The target was a DUF2247 domain-containing protein from Ralstonia, or possibly one domain of it.

Target sequence: MIDHLFLKLSQRGQVDWGVILVGVSGIPRGEVLGAQFVRRFADDELSRLDVTDPVLGEVAELSLFEGEQLEDARKNVARICDLRSIDVERAKRKWRAVALEDLLSNVGGDPVYDLIALGEFWEDWGSATESPFVVQGVGNNLTPGDYYTERNLDETIKRHRDWLRGEFLELS

Starting minibinder sequence: SKEDKKEIKKIIKAIIEIIVKKLKKQGDKEGKKEFRQLLKNFFKNGESVEEFMEKLAKLLEENVDEDFVKEIKKELSEIVN

Predicted complex (target, then binder):
């Protein structure tokens, strides 16, 4: 799961050390980014670094990361993020965006199952400003019978896709 | 001088890239662990260039793969020249 989402971020050109930090710290459901992806990103960075860059040592160490020393790797990536003033909250938004895109690509069309899955997504990833998710009975008078319908699912999916389009635009 | 210090850092970065590449090709997990510790000592613990090079030489001597050591020495000679 996490590797697939990382590849989506990579294809969008959105990977930075903040994305690596969030990945090695773990995304919701306890998944941790694989060491091979950390090494590959560090290799590319090592080749491009100015020789005076204060992160040279950390990047060189991460190019040899094998997974057994995960906490040491987290500290090195966090140090790089601090030195480069990387916005870690923005990196979390990038992971959330590709995770939502993946969820929306896999909806089956069952209003009960799909609306529950979307609710669980927002519990896992946390609320967004102007979230596209509406909770049954919260700020509305929808009954369960009006909420768990194909019509409401279609409207909810459309709001999520529109929100996601805006999120990717802002994150670019 | 500032230019001399920058030139030394260029040499050190080139050495690091060469050693990293060879350690990955060789697949030696213990060698990777030892070199990561050399990097920590140099960049984080304030060890001198001389100490770094001495410990690197010892790591290379402990590697019984003569082709690996010979290739490293050749590449280092090319950098200096």

All structures and binding outcomes described here were predicted computationally, and none was measured experimentally.

Relative to the starting design, the first candidate, V20I, strengthened the predicted association with the target. In the binder's first helix, Val20 had rested against target Leu64, whereas Ile20 also reached Ala60 and Ser63. Its extra methyl group probably filled this largely nonpolar surface better. The candidate became the running best.

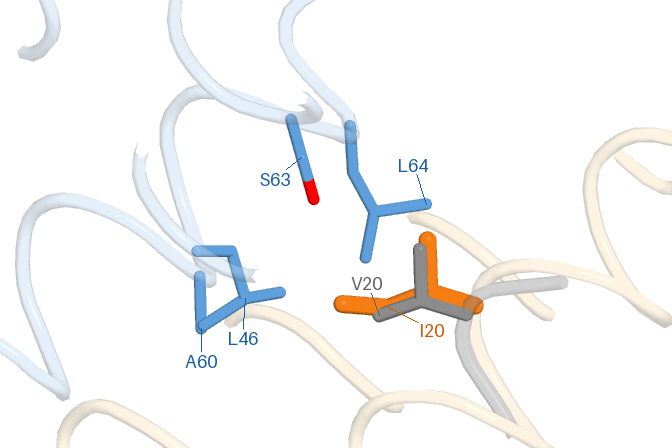
V20I beside target Leu46, Ala60, Ser63 and Leu64, with the old side chain gray, the new one orange and target residues blue. Throughout, dashed lines are the polar contacts of just the one model drawn; only those that persist from model to model count as bonds in the text.

With K10L+L39Q, the complex was predicted to form far less readily. No reliable binding arrangement emerged, and neither substitution was kept. Binder Lys10 had lain against target Val51, and Leu39, in the binder's second helix, against Ala60 and Glu61. A polar glutamine may have suited the surface around Ala60 poorly.

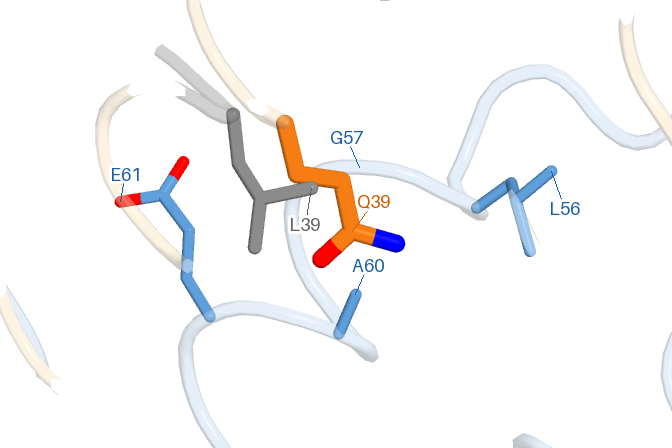
L39Q, overlaid on the earlier pose, near target Gly57, Ala60 and Glu61.

K10L alone seemed not to matter for predicted binding and was not retained. Leucine touched target Val51 as lysine had, although binder Lys6 lost its contact there. This tolerance pointed to L39Q as the likely cause of the preceding loss.

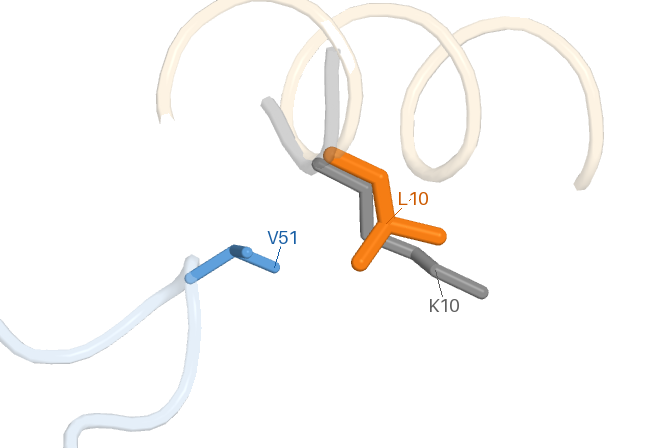
K10L beside target Val51.

Between F35L+K44E and the running best, the predicted advantage went to the running best. Binder Leu35 preserved the contact of phenylalanine with target Leu64. Binder Lys44, however, had formed a salt bridge with target Glu61 and a hydrogen bond with Asn76, and Glu44 lost both while placing negative charge near Glu58 and Glu61. Repulsion was a plausible cause, although the substitutions were not separated.

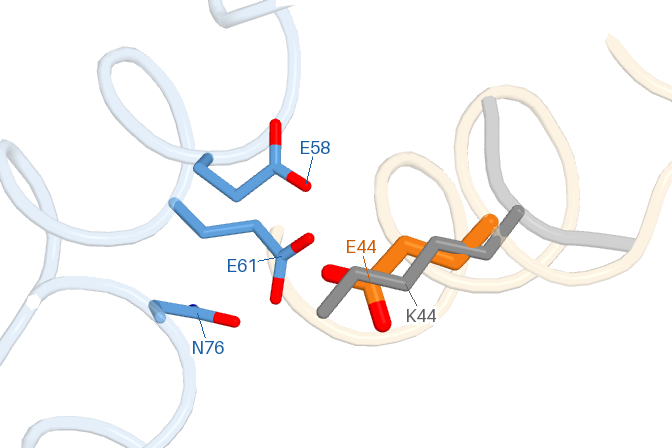
K44E near target Glu58, Glu61 and Asn76.

Relative to the running best, K24I+K40Y greatly weakened the modelled association. The candidate could not be placed reliably on the target and was discarded. Binder Lys24 had paired with target Asp43 and hydrogen-bonded to the Ser63 backbone, while Lys40 had bridged Glu61 and Asp72. Neither replacement could supply the positive charge for those salt bridges.

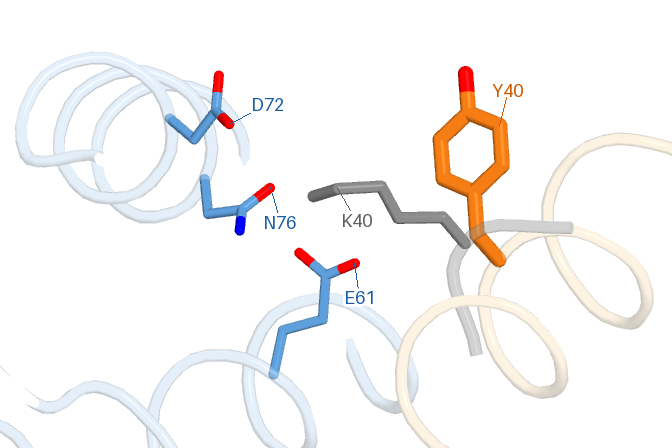
K40Y near target Glu61, Asp72 and Asn76.

When the binder carried E17R+K40I, its complex was expected to form far less readily. The binding arrangement was again uncertain, and the pair was dropped. E17R reversed the charge of a residue lying against target Leu46, and K40I removed the partner of target Glu61 and Asp72. The loss of Lys40, shared with the previous candidate, suggested that its charge mattered, although each time a second substitution could have contributed.

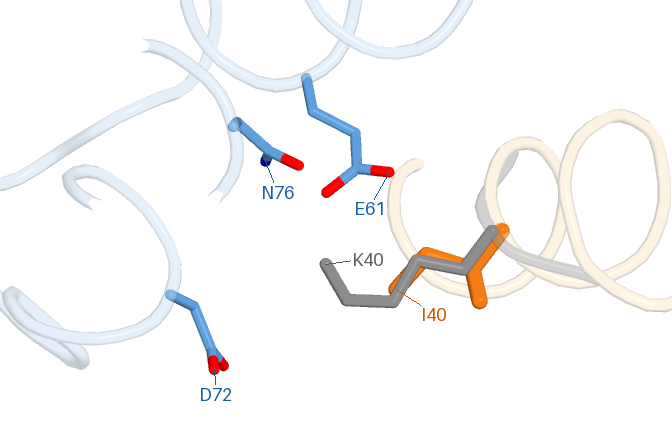
K40I near target Glu61, Asp72 and Asn76.

I16V+F43Y appeared to make little difference to computed binding and was not carried forward. Binder residue 16 only grazed target Ala60 in either form, and Tyr43 covered Leu56 and Gly57 as phenylalanine had. Elsewhere, binder Lys13 gained a hydrogen bond to the backbone of target Leu49, while Lys44 lost its salt bridge with Glu61.

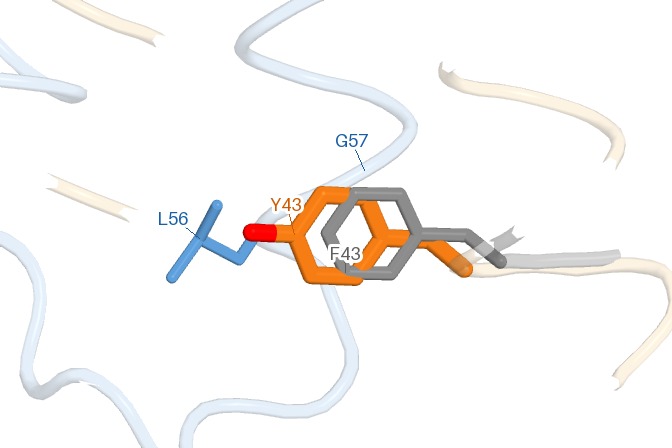
F43Y beside target Leu56 and Gly57.

For K6Y+E17A+F35R, predicted binding strongly favored the running best. No dependable model of the complex was obtained. Binder Lys6, Glu17 and Phe35 had contacted target Val51, Leu46 and Leu64, respectively. Alanine may have left Leu46 uncovered, and arginine may have been ill suited to the greasy Leu64, but the effects could not be separated.

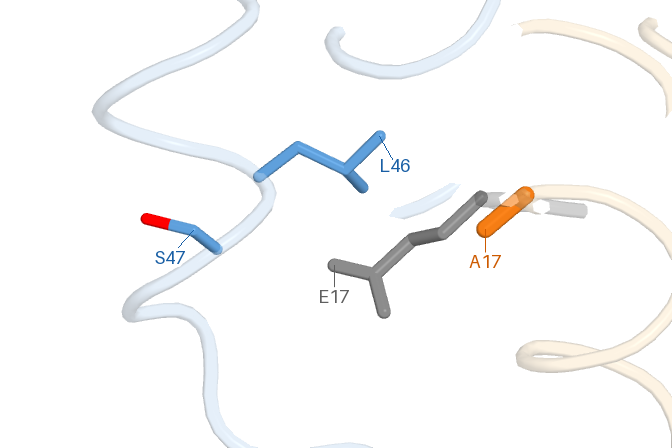
E17A, overlaid on the earlier pose, near target Leu46 and Ser47.

Compared with the running best, K9L+L39I strengthened the predicted association. Binder Leu9 remained against target Val51, while Ile39 kept the Ala60 and Glu61 contacts and added Gly57. Because glycine lacks a side chain, it may have left room for the branched isoleucine to settle closely against the target helix. Binder Lys44 also gained a salt bridge with target Glu58, and Lys6 reached Thr52. This candidate became the running best.

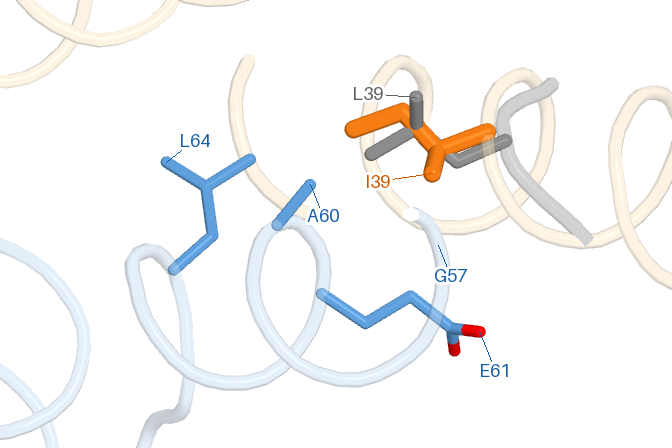
L39I beside target Gly57, Ala60, Glu61 and Leu64.

With K6E+L9K+F43Y, the complex was predicted to form about as readily, and the running best was unchanged. Binder Glu6 kept contact with target Thr52 but not Val51, the restored Lys9 still touched Val51, and Tyr43 again lay over Leu56 and Gly57. That lysine could return without evident cost hinted that the preceding gain owed more to Ile39 than to Leu9.

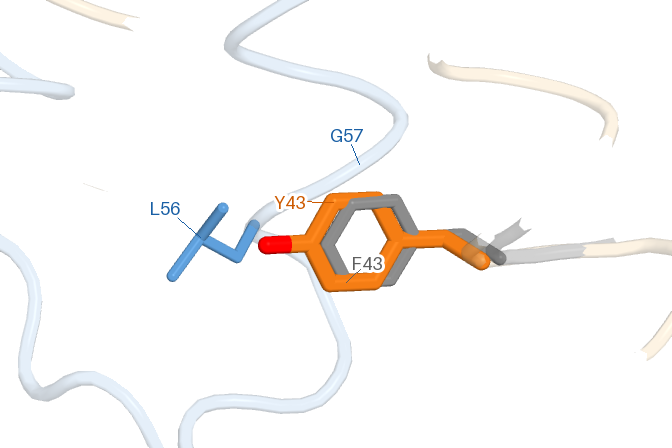
F43Y against target Leu56 and Gly57.

K40R+F43Y+K44R seemed to help predicted binding. Binder Arg40 preserved the salt bridges with target Glu61 and Asp72 and added a hydrogen bond to Asn76. Arg44 stayed bonded to target Glu58 and Asn76, gave up Glu61, and lay against Arg79 despite their like charges. Tyr43 kept the contacts of phenylalanine. The broad guanidinium group of arginine may have spanned this acidic patch better than lysine, although no substitution was isolated. All three passed into the new running best.

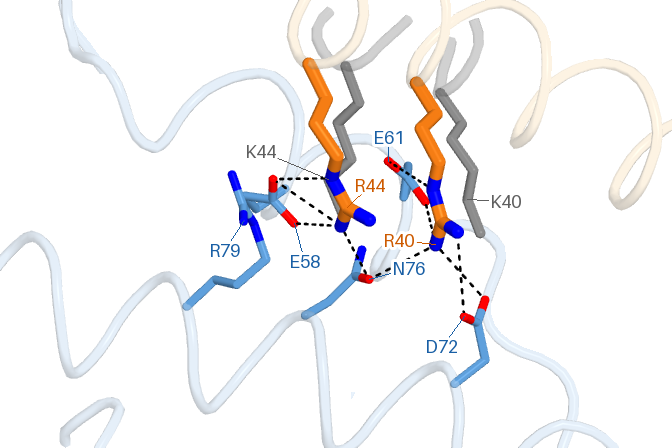
K40R and K44R among target Glu58, Glu61, Asp72, Asn76 and Arg79.

Between I16L+R40H+R44S and the running best, the computed advantage lay with the running best. Binder Leu16 only brushed target Leu56 and Ala60. His40 hydrogen-bonded to target Glu61 but lost the salt bridges and the bond to Asn76, and Ser44 scarcely reached Glu58. These shorter, largely uncharged side chains probably could not replace the arginine network.

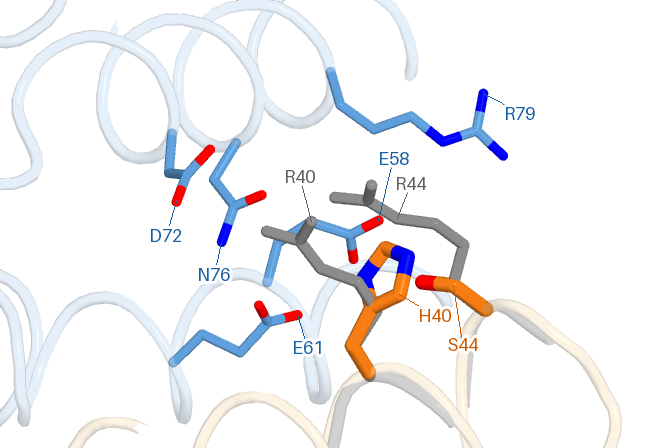
R40H and R44S near target Glu58, Glu61, Asp72, Asn76 and Arg79.

Relative to the running best, K24Q did not appreciably alter the predicted association and was not kept. Binder Gln24 exchanged the salt bridge with target Asp43 for a hydrogen bond and stayed bonded to the Ser63 backbone. A positive charge therefore appeared dispensable here.

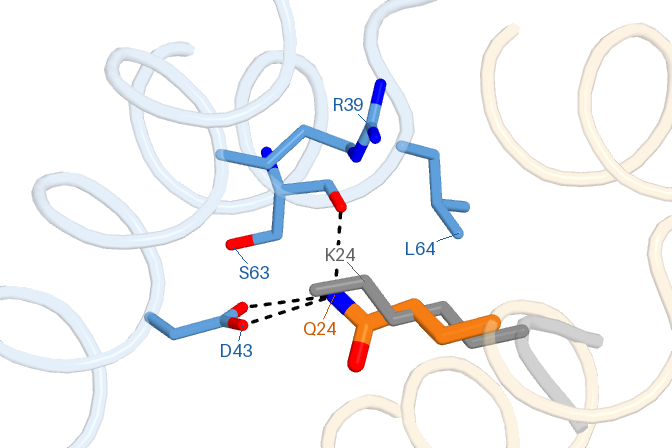
K24Q near target Arg39, Asp43, Ser63 and Leu64.

When the binder underwent L9A, its complex was expected to form about as readily, so Leu9 was retained. Even alanine touched target Val51, which suggested that side-chain bulk contributed little at this position.

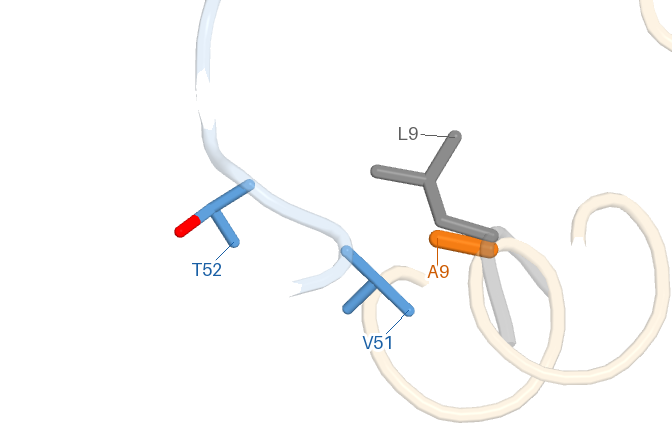
L9A beside target Val51 and Thr52.

K6E+K24M+K33R seemed not to matter for modelled binding and was not adopted. Binder residue 6 shifted from target Val51 to Thr52, and residue 33, previously in marginal contact with Gln69, made no consistent contact. Met24 lost the polar bonds to target Asp43 and Ser63 and instead leaned against Arg39 and Leu64, which may have compensated. This tolerance made K40Y the likelier liability in K24I+K40Y, although branched isoleucine need not have behaved like flexible methionine.

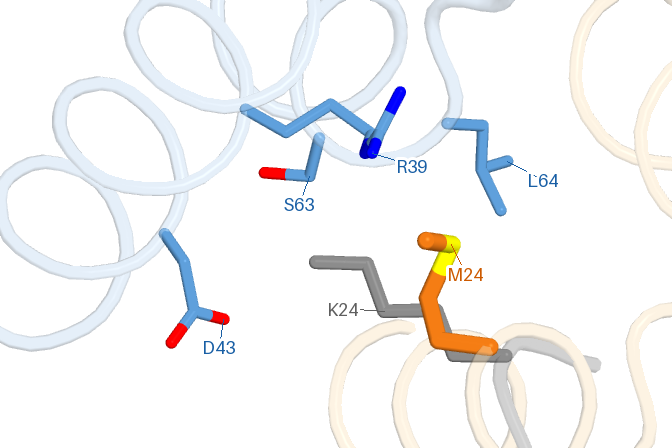
K24M near target Arg39, Asp43, Ser63 and Leu64.

For L9M+K13R+L23T, the predicted advantage went to the running best by a wide margin. No credible binding arrangement was found. Binder Lys13 had hydrogen-bonded to the backbone of target Leu46 and Leu49 while lying against Leu46, Val51 and Leu56, a site that bulkier arginine might not have fitted. Thr23 may also have weakened the hydrophobic contact of Leu23 with target Leu64. L9M was the least likely cause, given the earlier tolerance at that position.

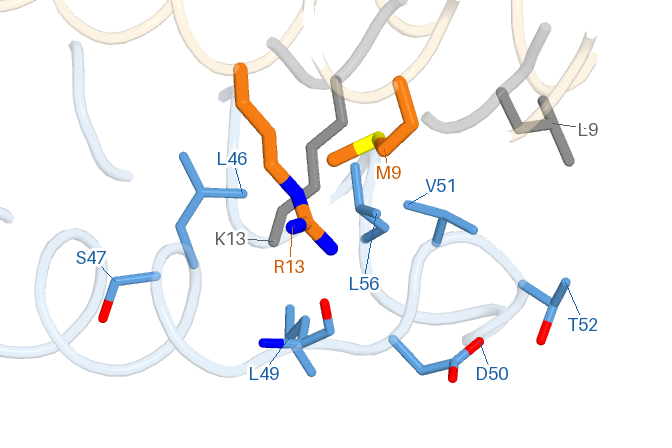
K13R and L9M, overlaid on the earlier pose, near target Leu46, Leu49, Val51 and Leu56.

The best design overall carried K9L+V20I+L39I+K40R+F43Y+K44R. It was predicted to bind far better than the starting design, and its interface was modelled with confidence.

Final minibinder sequence: SKEDKKEILKIIKAIIEIIIKKLKKQGDKEGKKEFRQLIRNFYRNGESVEEFMEKLAKLLEENVDEDFVKEIKKELSEIVN

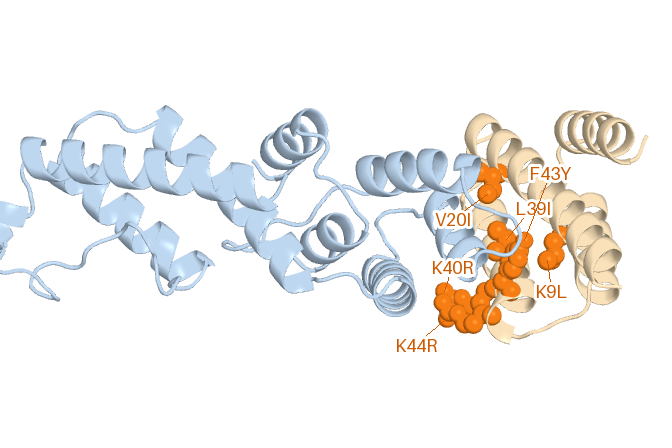
The final complex, with the target pale blue, the binder pale orange and the side chains that differ from the start as orange spheres.

Taken together, the predictions favored a hydrophobic center flanked by basic residues. Isoleucine at binder position 20, and probably at 39, suited the target surface formed by Gly57, Ala60, Ser63 and Leu64. Binder Leu23 and Phe35 also covered target Leu64, and either phenylalanine or tyrosine at 43 covered Leu56 and Gly57. The acidic patch of target Glu58, Glu61 and Asp72 favored long, positively charged side chains at binder positions 40 and 44, with arginine at both in the best design and binder Arg36 contributing nearby. Binder positions 6, 9, 10 and 24 were more permissive.

The predictions argued against glutamine at binder position 39, loss of positive charge at 40, and acidic or short side chains at 44. More tentatively, since these substitutions were made only in combination, they favored keeping binder Lys13 and Glu17 beside target Leu46 and avoiding polar or charged residues at binder positions 23 and 35.